# Nanobody design against a bacterial phosphoribosyltransferase

Target phosphoribosyltransferase: MTEIFQHGDFISHAGLPLKWKLECDAITDDGWKCLAKMIMDYQTKPFYEAVGIPRGGLKLAEALNEYASGDPSDFTLICDDVFTTGTSMKEYIEENYPNWLMGMGYRWVVFARQPSTQYPYFTRALFTMPKLPEVRYD

Starting nanobody, numbered sequentially along the chain: QVQLVESGGGLVQAGGSLRLSCAASGFTVSKKYMYWYRQAPGKEREWVAAIGSRLGRPEYADSVKGRFTISRDNAKNTVYLQMNSLKPEDTAVYYCYVAGGGNYWGQGTQVTVSA

Here is the predicted structure of the unmutated complex.
């Protein structure tokens, strides 16, 4: 059975050794529904639809879409499971929504692995890891 | 009202090819992220492929990369899944999915790959 918090020998995204891993694939469908409800406690504006960045964002988006307004005048909510450097979110938006301006759309993740001013603006996270003296990411 | 109708499933020998179609109505496919999922008996539904809304950028599950191609025809408001080099483990009901104020699923089309 796969655990969300894993102990062992892993290699971070940056190629550094790690003794732990967050495995979002271990989150159950009920877990995603819970996380979506938690997001909805903070997402006060309606959104037309939720779109997940493949692959990690797909289950969260499906859960969030139970709350979607279906009104095309509302902004789109883009989501993912983990936010590290922000590059995936930035590239996704540039490729799929090239006309978005700052403040258009909503952006949510479950876990942000570091706080950083390099992130695409206005990406919100349910859980943010504290800054480390030397940061290693998965 | 959003409707998705899959077609093109069938029985095929391993190594063969099939092309699935998802005819959409009630929205414009080029303005939505469109997805293919599949579900084998006794297993959870799994994501297979997606095509982006504006640029049409494709994404694939690792298990199908290099074998499957997602595409769309905006004039026909239809999304396709070209499945090549089929394996028995690709046997499943294939579903088209879209978001748009909710979660909308087609009825599915059966793909059976014999050894």
């Amino acid at each position: 059975m796969t655990e969300i918090f894993q102990h062992g020998d892993f290699i971070s995204h940056a190629g550094l050794p790690l003794k732990w891993k967050l495995e979002c694939d271990a989150i159950t469908d009920d877990g995603w529904k819970c996380l979506a409800k938690m997001i909805m406690d903070y997402q006060t504006k309606p959104f037309y639809e939720a779109v997940g960045i493949p692959r990690g964002g797909l289950k969260l988006a499906e859960a969030l879409n139970e709350y979607a307004s279906g009104d095309p005048s509302d902004f789109t909510l883009i989501c993912d499971d983990v936010f590290t450097t922000g590059t995936s979110m930035k590239e996704y938006i540039e490729e799929n929504y090239p006309n978005w301006l700052m403040g258009m759309g909503y952006r949510w993740v479950v876990f942000a692995r570091q706080p950083s001013t390099q992130y695409p603006y206005f990406t919100r996270a349910l859980f943010t890891m504290p800054k480390l003296p030397e940061v290693r990411y998965d | 009202q959003v409707q998705l109708v899959e077609s093109g499933g069938g029985l095929v020998q391993a190594g063969g090819s099939l092309r699935l179609s998802c005819a959409a109505s009630g929205f414009t496919v080029s303005k939505k992220y469109m997805y293919w999922y599949r579900q084998a008996p006794g297993k959870e539904r799994e994501w297979v492929a997606a095509i982006g809304s504006r640029l049409g950028r494709p994404e694939y599950a690792d298990s199908v990369k290099g074998r499957f191609t997602i595409s769309r025809d905006n004039a026909k408001n239809t999304v396709y899944l070209q499945m090549n080099s089929l394996k028995p483990e690709d046997t499943a009901v294939y579903y088209c999915y879209v978001a748009g104020g909710g979660n909308y699923w087609g009825q599915g089309t059966q793909v059976t790959v014999s050894a």

All structures and effects on binding here are computed predictions, not measurements.

## Round 1: Y33I + Y35F + G100N

In the nanobody's CDR1, Y33 lies against target V51, P54 and Y92, hydrogen bonding to the last, while Y35 rests on target L58. G100 in CDR3 only grazes the target. The triple mutant is a better predicted binder and becomes the baseline.

I33 sits against target Y92 and N96, F35 keeps the L58 contact, and N100 hydrogen bonds to target Y48 and, through backbone, E49. Elsewhere, nanobody S53 gains a hydrogen bond to the N96 backbone, and nanobody E59 leaves P54. The added bonds may explain the gain, but no single mutation can be credited.

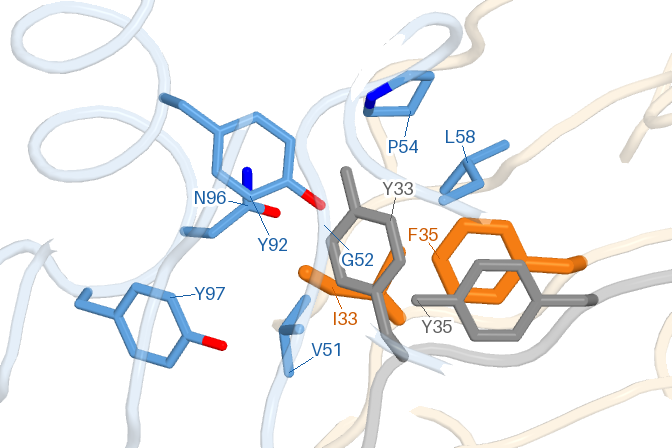
Y33I and Y35F with target V51, P54, L58, Y92 and N96; old side chains are gray, new ones orange and target residues blue. Each close-up shows one of several predicted models, with close polar atoms joined by dashes; the text follows the consensus of the predictions, so the two can differ.

## Round 2: K32L + R54S + N103V

K32 (CDR1) forms a salt bridge with target E49, and R54 (CDR2) touches target P98. N103 (CDR3) nestles against target E62 and N65, hydrogen bonding to the E62 backbone and to N65. The variant scores far below the baseline.

It has no reliable placement on the target. Leucine and valine side chains cannot supply those polar bonds, a plausible cause.

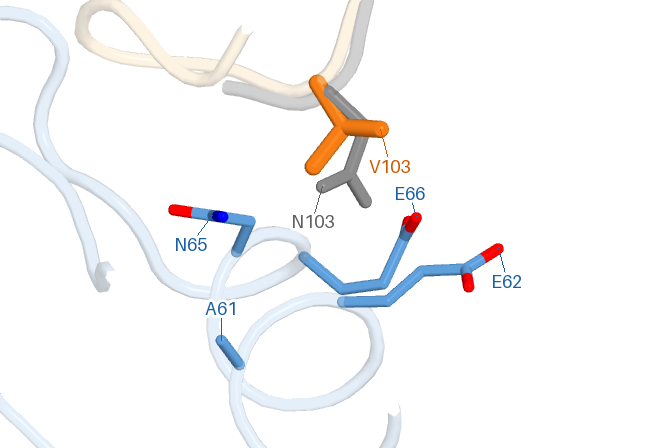
N103V laid onto the baseline pose, with target E62, N65 and E66.

## Round 3: R57G + G101W + N103R

R57 (CDR2) pairs with the charge of target E95, G101 (CDR3) makes a backbone hydrogen bond to target E49, and N103 holds E62 and N65. Together, the mutations are predicted to be very harmful.

The binding mode becomes uncertain. A lost salt bridge or two bulky additions to CDR3 could be responsible.

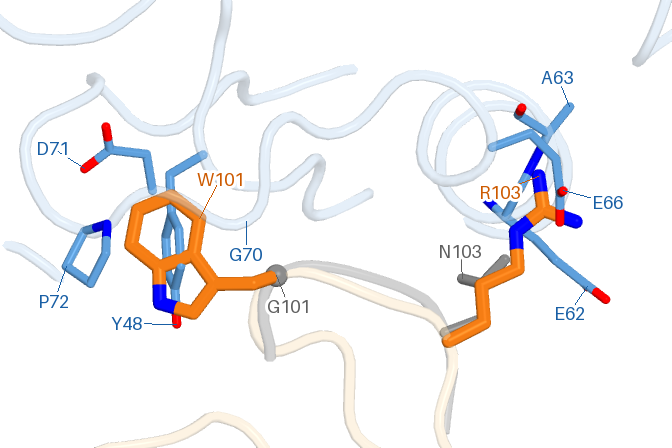
N103R and G101W laid onto the baseline pose, with target Y48, E62, E66 and G70.

## Round 4: I33L + G101Y + N103Q

I33 contacts target Y92 and N96, while G101 and N103 tie CDR3 to target E49, E62 and N65. The result is a much poorer predicted binder.

No dependable pose emerges. Leucine and glutamine preserve chemistry but change shape, and tyrosine adds bulk, so any of them might spoil the fit.

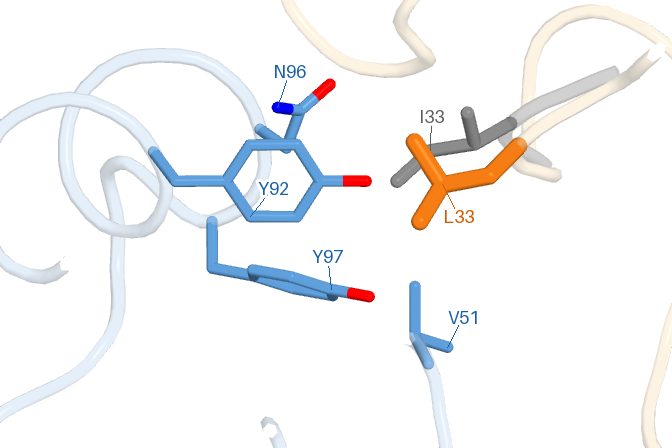
I33L laid onto the baseline pose, with target V51, Y92, N96 and Y97.

## Round 5: N103D

This mutation swaps the nanobody amide that bonds to target E62 and N65 for a carboxylate. It is predicted to be strongly harmful, leaving no well-defined complex.

Aspartate matches asparagine in size but lacks its side-chain hydrogen bond donor. It probably also repels target E62 and nearby E66.

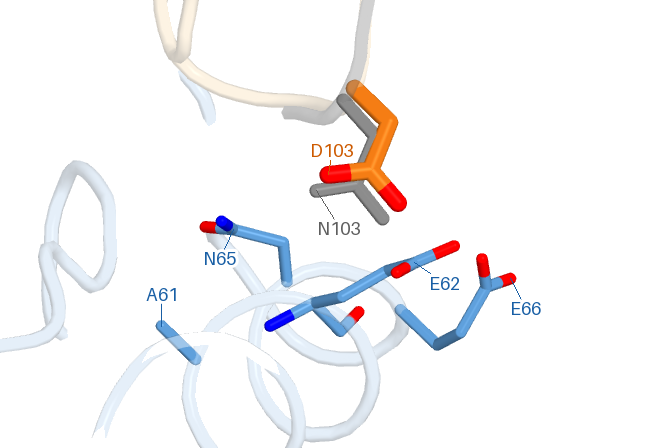
N103D laid onto the baseline pose, with target E62, N65 and E66.

## Round 6: S53P + G101Q + N103Q

S53 (CDR2) makes hydrogen bonds with target N96, G101 with target E49, and N103 with target E62 and N65. This combination scores well below the baseline.

Its docking is unresolved. Proline has neither a hydroxyl nor a backbone NH, which may cost the N96 bonds, though both glutamines are also suspects.

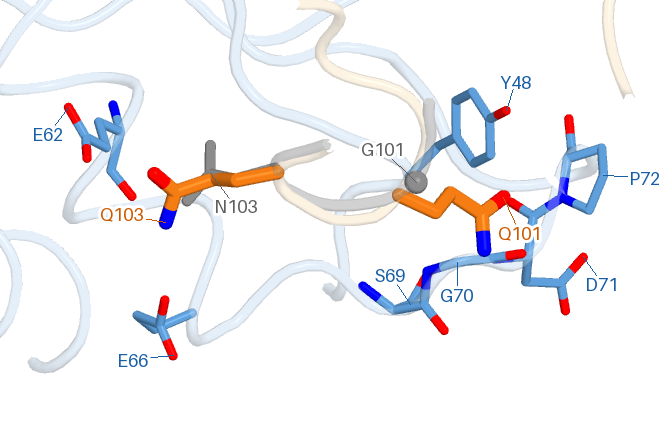
N103Q and G101Q laid onto the baseline pose, with target Y48, E62, E66 and G70.

## Round 7: I33R + R57G + N100Y

Nanobody I33 leans on target Y92 and N96, R57 forms a salt bridge with E95, and N100 bonds to Y48 and E49. Changing all three gives a far poorer predicted binder.

No trustworthy pose remains. A long, charged side chain may suit position 33 badly, but its effect cannot be separated from the other two.

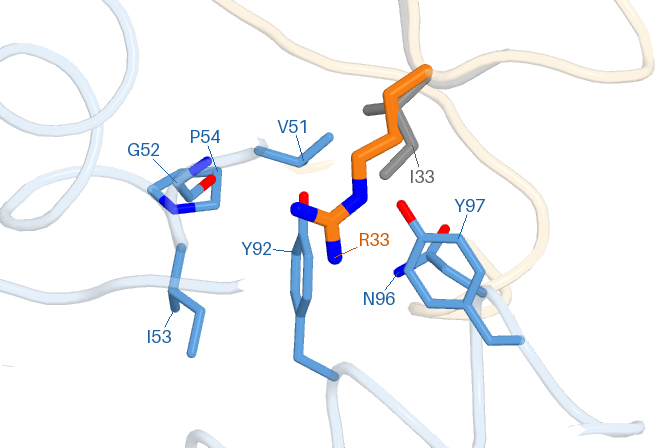
I33R laid onto the baseline pose, with target V51, P54, Y92 and N96.

## Round 8: G52D

The nanobody's G52, in CDR2, just brushes target N96. Aspartate here is predicted to be very harmful.

The complex loses its defined arrangement. There may be no room for a side chain, or the charge may sit too near target E95.

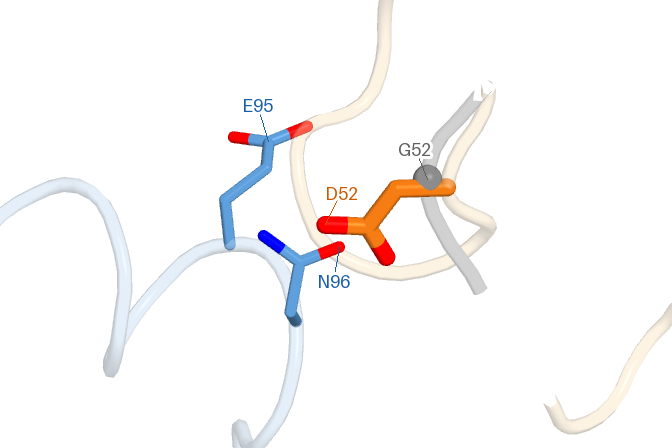
G52D laid onto the baseline pose, with target E95 and N96.

## Round 9: G101K

Nanobody G101 holds target E49 through a backbone hydrogen bond. With lysine in its place, the design scores far below the baseline and has no convincing pose.

A positive charge near E49 looks attractive on paper, but the backbone bond may depend on glycine's small size or flexibility.

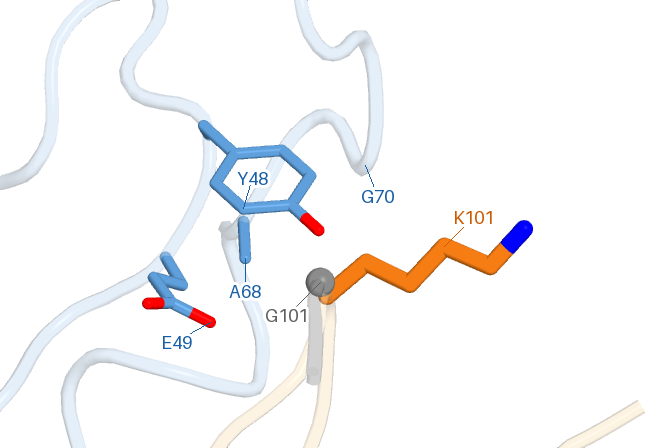
G101K with target Y48, E49, A68 and G70.

## Round 10: L55G

In the baseline, CDR2 residue L55 makes only glancing contact with target E95. Removing its side chain is predicted to be helpful, and L55G is carried forward into the new baseline.

G55 has no consistent contact with the target, so the contacts do not explain the gain. Glycine may simply let the loop turn more easily.

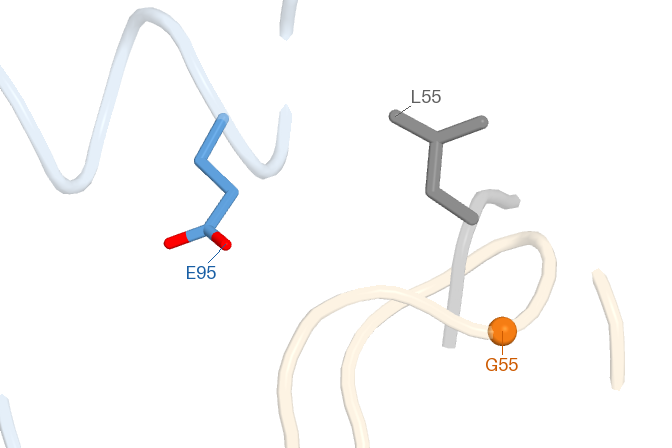
L55G with target E95.

## Round 11: K32H + I33V + G101S

Nanobody K32 and G101 both engage target E49, by salt bridge and backbone bond respectively, and I33 rests on Y92 and N96. The new variant is a much poorer predicted binder.

Its position on the target is uncertain. Mostly neutral histidine, shorter valine and less flexible serine could each weaken a contact.

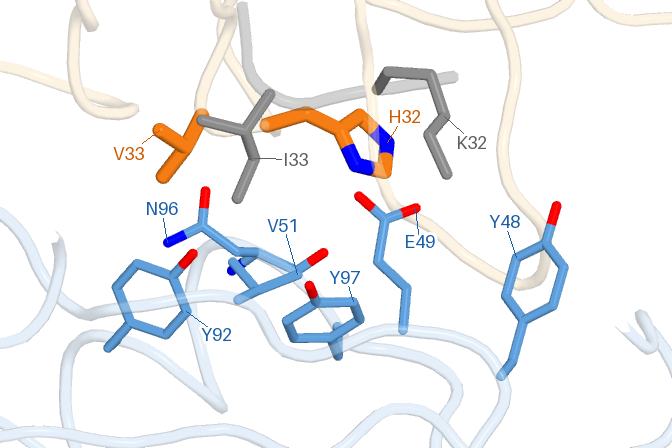
I33V and K32H with target Y48, E49, Y92 and N96.

## Round 12: I33Y

This restores the nanobody's starting tyrosine in place of the isoleucine touching target Y92 and N96. The reversion scores far below the baseline.

Y33 again lies against target V51, P54 and Y92, but loses the N96 contact and does not recover its original hydrogen bond to Y92. In this background, a compact aliphatic side chain appears to fit better than a ring.

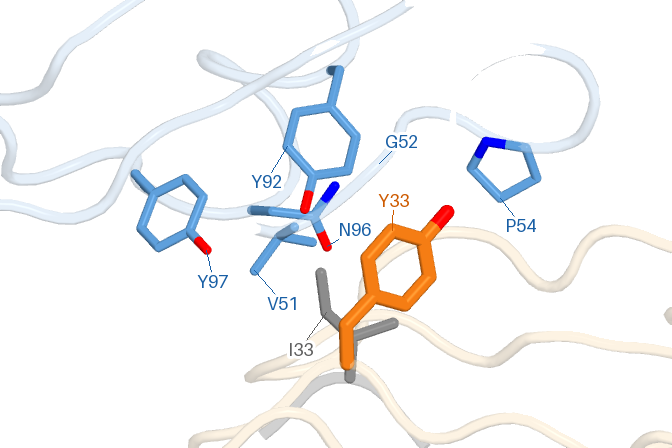
I33Y with target V51, P54, Y92 and N96.

## Round 13: N103S

Serine replaces the CDR3 asparagine bonded to target E62 and N65. The mutation is predicted to be highly harmful, and no clear pose survives.

Serine is neutral and polar but probably too short to reach both partners. Taken with N103D, this suggests that the site needs both asparagine's length and its amide.

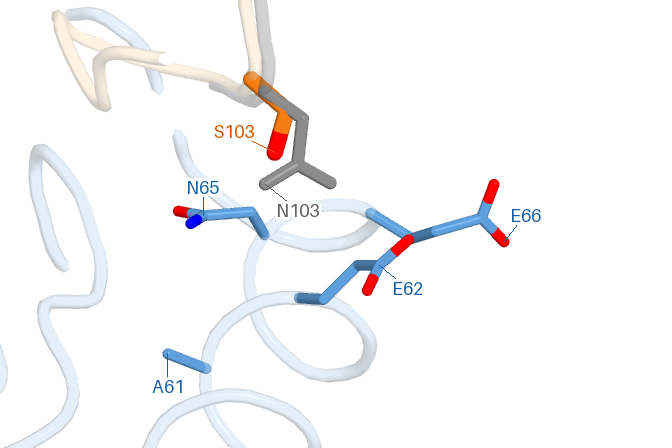
N103S with target E62, N65 and E66.

## Round 14: F35Y + G101A + G102I

Nanobody F35 sits on target L58, G101 bonds to E49, and G102 lightly touches E49, N65 and A68. The triple mutant is a far poorer predicted binder.

It cannot be placed reliably. Side chains on both glycines may distort CDR3, and the restored hydroxyl at 35 is not tested alone.

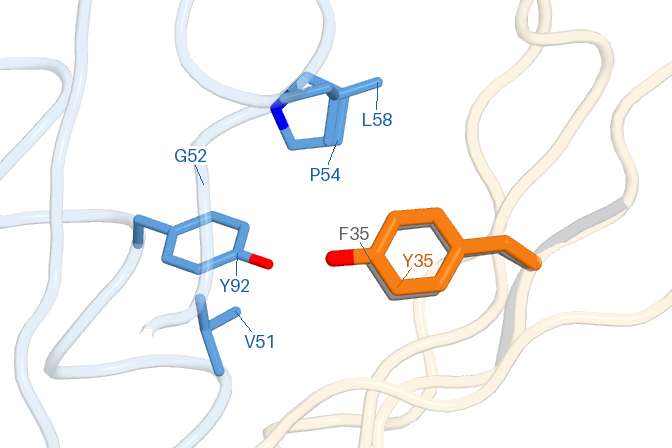
F35Y laid onto the baseline pose, with target V51, P54, L58 and Y92.

## Round 15: A50W

A50, in the nanobody's CDR2, is only marginally in contact with target P54. Tryptophan here scores well below the baseline.

W50 reaches target P54, Y92 and N96, so the added contact brings no benefit. The ring may crowd the patch that nanobody I33 already occupies.

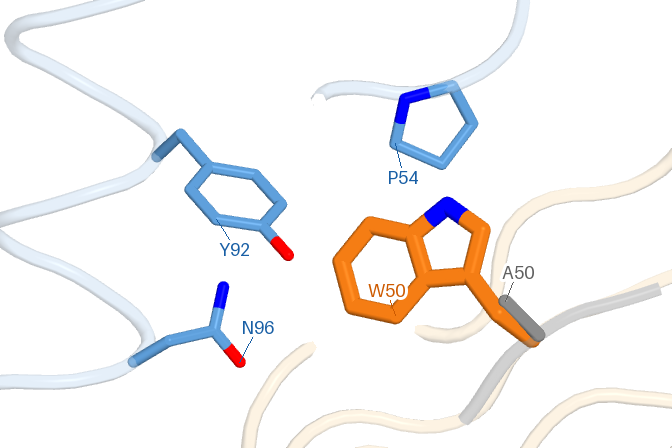
A50W with target P54, Y92 and N96.

## Final design

The best design carries Y33I + Y35F + L55G + G100N. It scores far above the starting nanobody, with a confidently predicted interface.

Final sequence: QVQLVESGGGLVQAGGSLRLSCAASGFTVSKKIMFWYRQAPGKEREWVAAIGSRGGRPEYADSVKGRFTISRDNAKNTVYLQMNSLKPEDTAVYYCYVANGGNYWGQGTQVTVSA

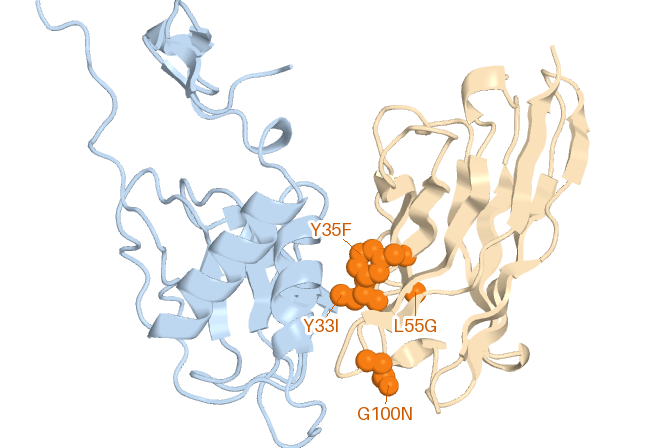
The final complex, with the target pale blue, the nanobody pale orange and side chains that differ from the start as orange spheres.

## What the target wants

The predictions favor a nonpolar center with precisely sized polar contacts around it. Nanobody I33 meets target Y92 and N96, F35 covers L58, and framework W47 lies against P54, R55 and L58.

On the polar side, nanobody K32, N100 and G101 converge on target E49, with N100 also bonding to Y48. N103 supplies an amide for target E62 and N65, and S53 bonds to the N96 backbone. Framework R45 and E44 form salt bridges with target E62 and K59, although E44 also lies near the like-charged D29.

Single mutations give the firmest guidance, favoring isoleucine at nanobody position 33, alanine at 50, asparagine at 103, and glycine at 52, 55 and 101. The predictions argue against large rings at 33 or 50, acidic residues at 52 or 103, a shorter side chain at 103, and lysine at 101, where every other replacement also came in a much poorer predicted binder.